Computed effects of mutations in a nanobody against the flagellar protein FlhE

The target is FlhE, a flagellar protein from Enterobacterales.

Target sequence: MILPKLTAISLLLSPLLACAASGGGWNGYSVGGTLHMGKQELVSRPLQPNLPPHGRIHRIAWQITLLRPQPAGLKIKLCSQQRCLPLSSLSGRLEVHNTFLARGPFYFVYYVGTPGRLSNPMTVVKNELSITYKFE

Starting nanobody (the first parent): QVQLQESGGGLVQSGGSLRLSCAASRNNVKFVAMGWYRQAPGNQRELVASIWGSDDINYVDSVKGRFTISRDIAENTVYLQMNSLNPEDTAVYYCKGIAVAGGETYNYWGKGTQVTVSS

Folding the sequences together gives this model.
Amino acid sequence: MILPKLTAISLLLSPLLACAASGGGWNGYSVGGTLHMGKQELVSRPLQPNLPPHGRIHRIAWQITLLRPQPAGLKIKLCSQQRCLPLSSLSGRLEVHNTFLARGPFYFVYYVGTPGRLSNPMTVVKNELSITYKFE
Amino acid sequence: QVQLQESGGGLVQSGGSLRLSCAASRNNVKFVAMGWYRQAPGNQRELVASIWGSDDINYVDSVKGRFTISRDIAENTVYLQMNSLNPEDTAVYYCKGIAVAGGETYNYWGKGTQVTVSS
């Protein structure tokens, strides 16, 4: 008794890939580092796609994972190409117009105004970024 | 290799002003940010002011309204105008530059310039 398994699913994906020519997206993540002292800026490793896209940025989405609860007064910004965008939360999404080049590189900057050693160092376990862009 | 060099430090009386400058030795490194840190004897080095790009500026609270940071991106130079100085501003002031290249972030530090505010 042999039941043949049908493998007819793979053909359905090809037309969808051909229809995505008007734009695209990329995502990435990095370890953000640890902030031990207030009045210091913590800068993440840069995020950049392997294949640089041509296009204008349309939307960003981000997710920042901390080891511990966020410290009071934490300030976050996303920077690229000599410009920065303040982020009001550890995660979110935002529609943007021509603020950045979609190719990056992008990096997160963290700051806490508390003077001296933080009683609980802030460790950014992961910064995640998703970029959506349109061609031309 | 690019080096950062501070100038403009010195001795000034309380209530006085100084203007610090920091220039890169070469223009072959483009900084995405520049800033000023200071270290008083017995203390940790702390941020005073930073400028990201041309106009994303951060000041620590103790200098807001008294200090002004600015930069000339084309000349790889950053400035700190320090007004209404008081003895608590006495420190070595360090210039910092941040560059992004080859998937990495690089920090560049100057050697520092002494600022002494007498009462």

Structures and binding outcomes alike are computed from modeled complexes of target and binder, not measured. Residues are numbered sequentially along each chain shown.

1. The first design carries V32Y, a mutation in CDR1 of the binder that replaces a mid-sized nonpolar side chain with a larger aromatic one bearing a hydroxyl. The parent has no reliably modeled placement on the target, so no contacts can be assigned to V32. V32Y is computed to be unfavorable, and the parent is kept. The new complex is not placed reliably either. With no dependable contacts before or after, the models do not explain the result.

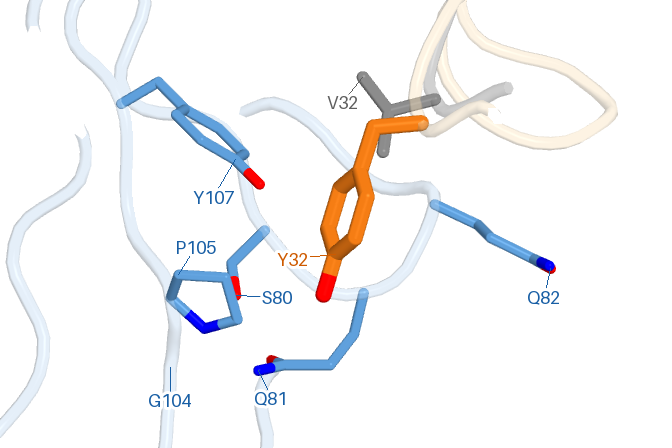
V32Y in close-up, with the old side chain in gray, the new one in orange and target residues S80, Q81, Q82, G104, P105 and Y107 in blue. These views use one predicted model apiece and draw its polar contacts as dashes; the text follows the consensus of the predictions, so the two can differ.

2. The second design changes the same CDR1 position, this time with V32Q, which puts a polar amide where the nonpolar valine was. As before, the parent offers no trustworthy contacts for V32. The mutation is computed to be unfavorable, and V32 stays in the parent. Q32 also lacks a dependable placement against the target, so the contacts again leave the outcome unexplained.

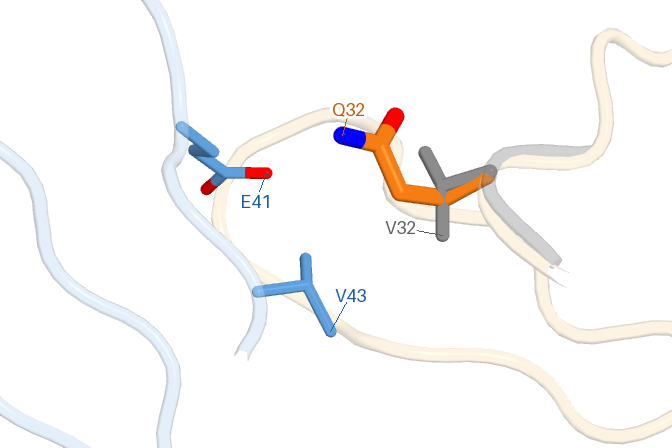
V32Q in close-up, with the old binder laid onto the new pose and target residues E41 and V43 drawn.

3. N58L lies in CDR2 and exchanges a polar amide for a nonpolar side chain. The contacts of N58 are unknown, because the parent still has no reliable pose. This design is computed to be strongly favorable and becomes the new parent, so L58 is carried forward. In the new model L58 lies against the target's Y111, an aromatic strand residue. Leucine probably suits this neighbor better than asparagine because its side chain is nonpolar.

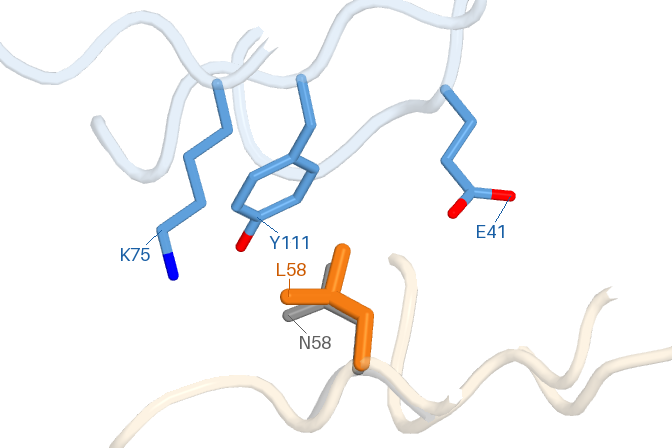
N58L in close-up, with target residues E41, K75 and Y111 drawn.

4. G103Q gives a side chain to a CDR3 glycine. In the parent, G103 makes only slight contact with R45 and P46 in a target loop. The design is computed to be unfavorable, and glycine is retained. Q103 makes the same slight contact with the same two residues, so the longer polar side chain brings no visible gain. Nothing in the contacts accounts for the loss.

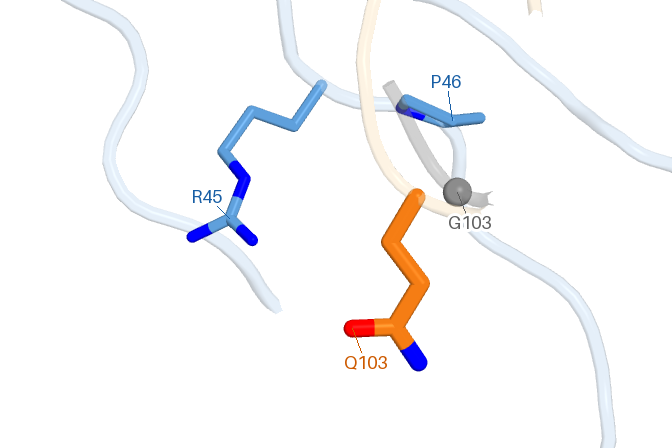
G103Q in close-up, with target residues R45 and P46 drawn.

5. This design combines L58I in CDR2 with G103A in CDR3. The parent's L58 rests against target Y111, while G103 has its slight contact with target R45 and P46. Together the mutations are computed to be unfavorable, and neither is kept. I58 still rests against Y111, and A103 adds a light touch on Q48 to those on R45 and P46. Elsewhere, binder K30 now meets target Q82. The modeled contacts are kept or extended, so they do not explain the result, and the pair cannot show which mutation is responsible.

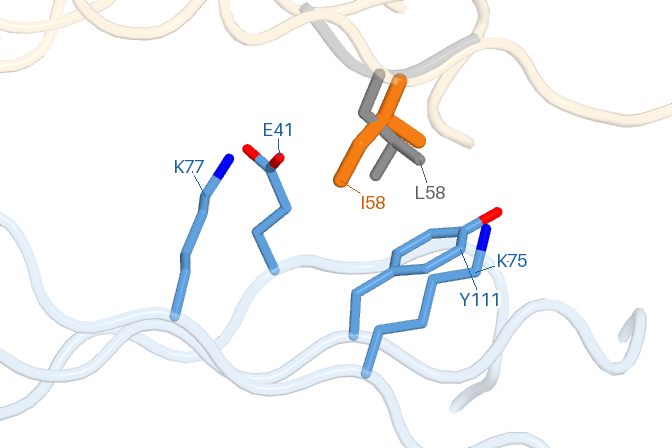
L58I in close-up, with target residues E41, K75, K77 and Y111 drawn.

6. Two CDR3 mutations, V100S and G103T, are made together. V100 in the parent sits against P46, P105 and Y107 of the target, and G103 lightly meets R45 and P46. The combination is computed to be unfavorable, so both positions revert. S100 keeps P46 and Y107 and gains a hydrogen bond to Y107, but loses P105; T103 touches what G103 touched. Binder Y37 and D56 gain hydrogen bonds to the backbones of target E41 and C84, and I98 settles on V43. In exchange, W52 loses its hydrogen bond to E41 and its contact with K77, and V60 loses K39. Serine's smaller, more polar side chain may give up useful nonpolar contact, although G103T could also contribute.

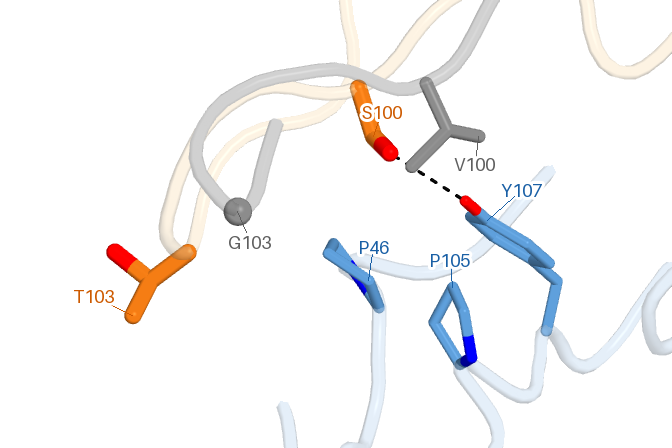
V100S and G103T in close-up, with target residues P46, P105 and Y107 drawn.

7. Here S50N in CDR2 is paired with G103D in CDR3. S50 forms a hydrogen bond to target E41, and G103 again has only slight contact with R45 and P46. The pair is computed to be strongly unfavorable; the parent remains S50 and G103. The model no longer places the binder reliably, so no new contacts can be assigned to N50 or D103. Asparagine is bulkier than serine and may not be tolerated at position 50, but this design does not separate that effect from G103D.

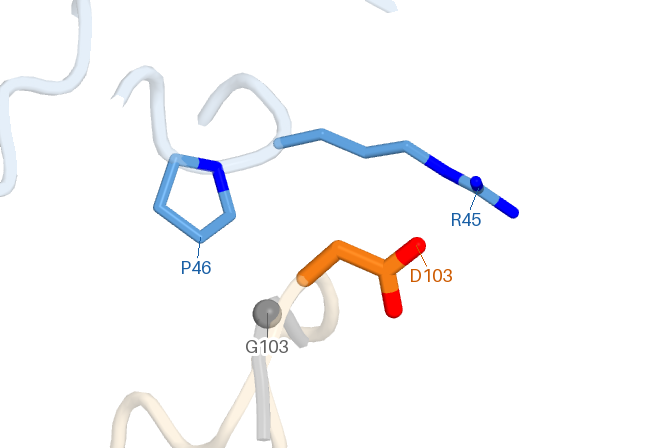
G103D in close-up, with target residues R45 and P46 drawn.

8. I98Y, in CDR3, replaces a branched nonpolar side chain with a large aromatic one. In the parent, I98 makes marginal contact with V43 on a target strand. The mutation is computed to be strongly unfavorable, and I98 is retained. Y98 does gain a hydrogen bond to E41 and fuller contact with V43, while binder Y37 reaches Q40 and the backbone of E41. Against this, W52 loses its hydrogen bond to E41 and its contact with K77, and V60 loses K39. Tyrosine's size is a plausible cause, since its own new contacts come with losses elsewhere.

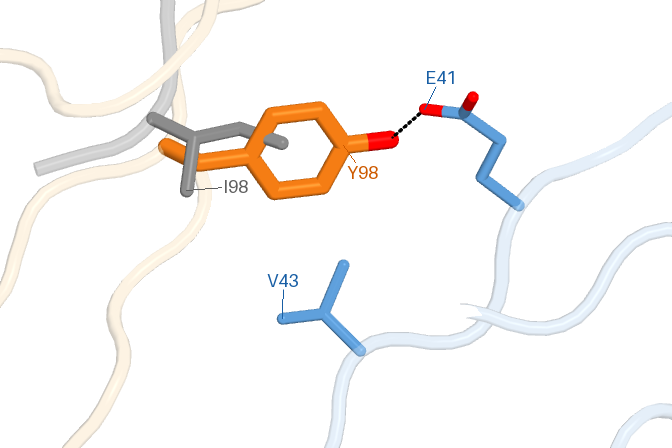
I98Y in close-up, with target residues E41 and V43 drawn.

9. The next design joins two CDR3 mutations, I98T and G103R. The parent's I98 grazes target V43, and G103 has its usual light contact with R45 and P46. Together they are computed to be favorable, and both enter the new parent. T98 has no steady contact with the target. R103 lies along Q48, hydrogen-bonds to that residue's backbone and forms another hydrogen bond to N50. Binder T105 now rests on V43, and binder K64 no longer sits close to the similarly charged target K75. Arginine's long, polar side chain may suit this polar stretch of loop, but the benefit cannot be assigned to either mutation alone.

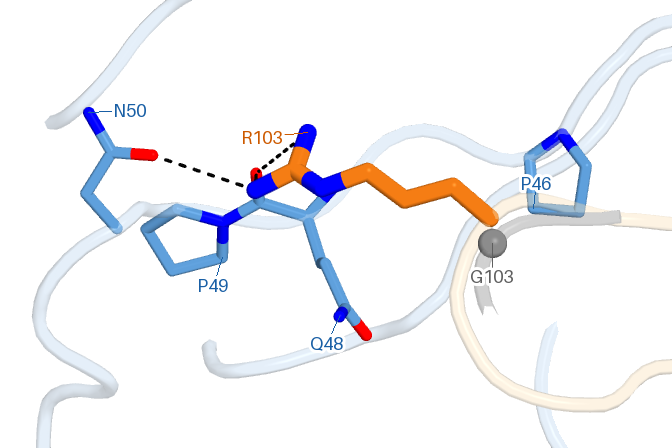
G103R in close-up, with target residues P46, Q48, P49 and N50 drawn.

10. D56N, in CDR2, removes a negative charge while keeping a similar size. D56 forms a salt bridge with target K77 and lies against both K77 and C84. The change is computed to be unfavorable, leaving D56 in the parent. N56 retains contact with C84 and makes a hydrogen bond to K77, but the salt bridge is gone. T105 gains a hydrogen bond to the backbone of target S44, whereas L47 leaves E41 and R103 leaves Q48. A likely reason is that neutral asparagine cannot match the charge pairing between aspartate and lysine.

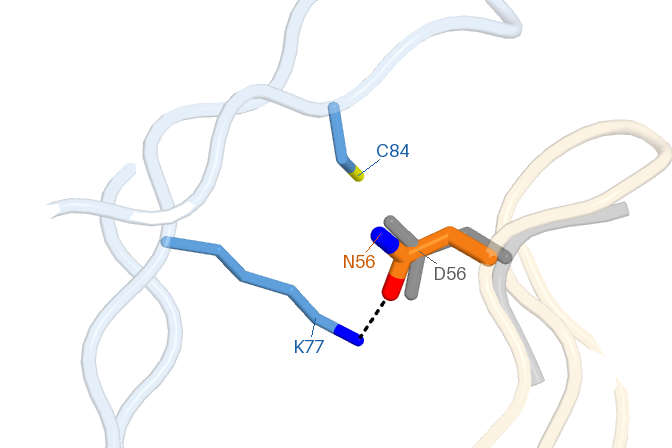
D56N in close-up, with target residues K77 and C84 drawn.

11. W52F, also in CDR2, swaps one aromatic side chain for a smaller one. W52 hydrogen-bonds to target E41 and lies against E41, V43, K77, C84, Y107 and V109. The design is computed to be favorable and becomes the parent, carrying F52 forward. F52 contacts a different set: C79, S80, C84 and Y107. Y37 gains contact with Q40 and a hydrogen bond to the backbone of E41, and the backbone of S54 hydrogen-bonds to Q82. Three contacts disappear: the F31 backbone hydrogen bond to Q82, L47 against E41, and the R103 hydrogen bond to the backbone of Q48. The smaller ring may fit better while staying aromatic beside Y107, though the contacts do not settle the matter.

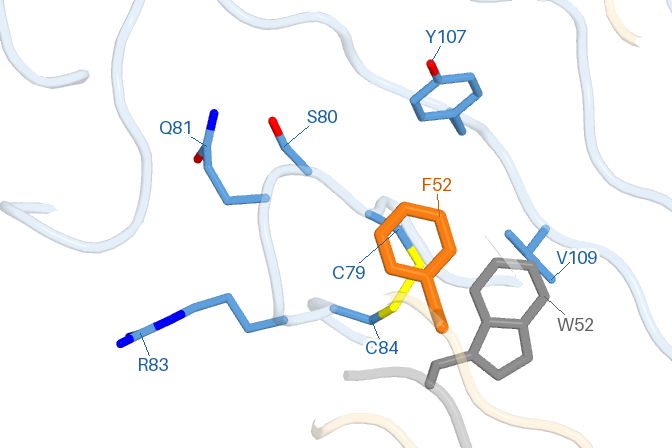
W52F in close-up, with target residues C79, S80, Q81, R83, C84, Y107 and V109 drawn.

12. D56F in CDR2 is combined with T98M in CDR3. In the parent, D56 has a salt bridge with target K77, a hydrogen bond to the backbone of C84 and contact with C84 itself; T98 rests on V43. The two mutations are computed to be strongly unfavorable together, and neither is carried forward. The complex loses its reliable placement, so contacts for F56 and M98 cannot be given. Phenylalanine has no charge to pair with K77, which probably matters, but T98M may share the responsibility.

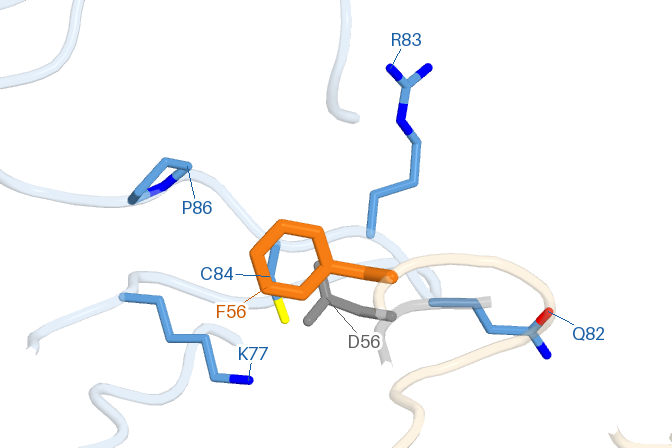
D56F in close-up, with target residues K77, Q82, R83, C84 and P86 drawn.

13. Two CDR2 mutations, F52W and S54I, are tested together. F52 lies against target C79, S80, C84 and Y107, while S54 hydrogen-bonds to Q82 through both its backbone and its side chain. The result is computed to be unfavorable, and the parent keeps F52 and S54. W52 contacts E41, V43, K77, C84, Y107 and V109, with a hydrogen bond to E41. I54 keeps a backbone-to-backbone hydrogen bond with Q82 and rests against it. L47, D56 and V60 gain contact with E41, K77 and K39, respectively; Y37 loses Q40 and the backbone of E41, and D55 loses Q82. Isoleucine's nonpolar side chain cannot replace serine's hydrogen bond, a possible cost that this pair does not isolate.

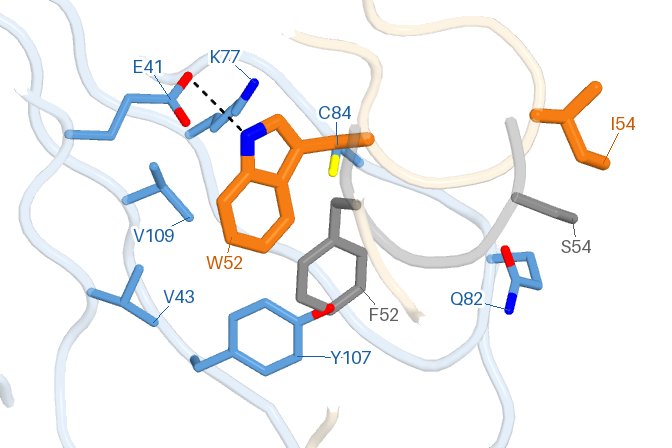
F52W and S54I in close-up, with target residues E41, V43, K77, Q82, C84, Y107 and V109 drawn.

14. E104D, in CDR3, shortens an acidic side chain without removing its charge. E104 forms a salt bridge with the target's R45 and lies against it. The mutation is computed to be neutral, neither favorable nor unfavorable to any clear degree, and E104 stays in the parent. D104 preserves the salt bridge but not the wider contact, and the backbone of binder R103 gains a hydrogen bond to target R45. The shared negative charge probably explains why the two residues perform alike.

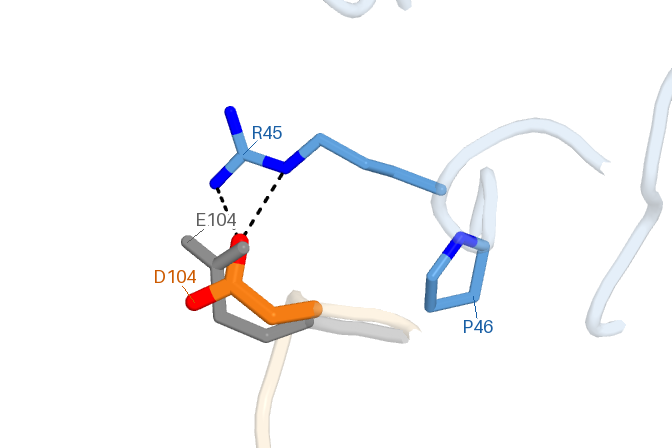
E104D in close-up, with target residues R45 and P46 drawn.

15. S50T, in CDR2, adds a methyl group to a small hydroxyl-bearing side chain. The parent's S50 hydrogen-bonds to target E41. This mutation is computed to be strongly unfavorable, and S50 is retained. The model gives no reliable placement, so no contacts can be assigned to T50. Threonine also has a hydroxyl, so a missing hydrogen-bonding group is not the likely cause; its added bulk is a more plausible one.

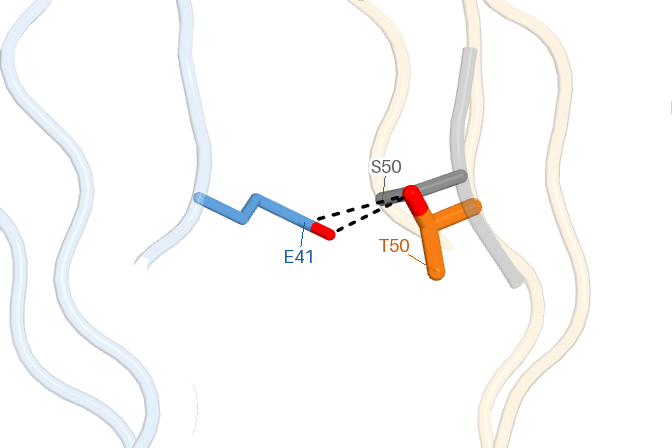
S50T in close-up, with target residue E41 drawn.

The best design overall is the one from paragraph 11, which carries N58L, I98T, G103R and W52F. It is computed to be strongly favorable relative to the starting nanobody, and its modeled placement on the target is reliable.

Final sequence: QVQLQESGGGLVQSGGSLRLSCAASRNNVKFVAMGWYRQAPGNQRELVASIFGSDDILYVDSVKGRFTISRDIAENTVYLQMNSLNPEDTAVYYCKGTAVAGRETYNYWGKGTQVTVSS

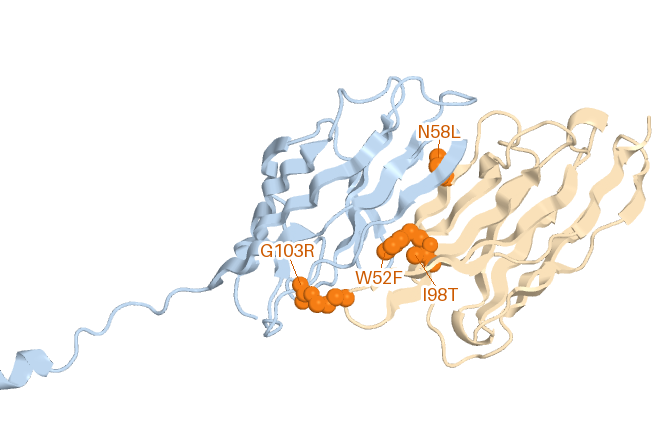
The whole final complex, with the target in pale blue, the binder in pale orange and the side chains that differ from the start as orange spheres.

The predictions favor a binder whose CDR2 carries much of the interface. Position 58 favors a nonpolar side chain against target Y111. Leucine has the clearest support; isoleucine makes the same contact but was tested only alongside G103A, in an unfavorable design. Position 52 favors an aromatic residue near C84 and Y107, with phenylalanine preferred to tryptophan. Position 56 calls for aspartate, which pairs its negative charge with K77: the neutral asparagine is unfavorable alone, as is phenylalanine in combination. Position 50 favors small serine beside E41, and larger residues there are best avoided. Serine at 54 gives polar contact with Q82, but the case against isoleucine is tentative because F52W accompanied it.

In CDR3, an acidic residue at 104 suits target R45, and glutamate and aspartate serve about equally well. Position 98 seems to favor a modest side chain such as threonine near V43. Tyrosine is strongly unfavorable there, while the evidence on threonine and methionine comes from paired mutations. Valine at 100 offers nonpolar contact with Y107, and serine looks less suitable, again from a pair. Arginine at 103 belongs to a favorable pair, but its contacts with Q48 and N50 do not persist in the final model, so its own value is uncertain. In CDR1, valine at 32 is preferred to tyrosine or glutamine, and in the final model it rests on Y107.

Several residues that were never varied also support the modeled interface and are sensible to preserve. E46 forms a salt bridge with target K39, L47 lies against Y111, and Y37 and K96 hydrogen-bond to the backbone of E41. Overall, the predictions favor acidic side chains facing the target's K39, R45 and K77, nonpolar or aromatic ones facing Y107 and Y111, and little added bulk at positions 50 and 98.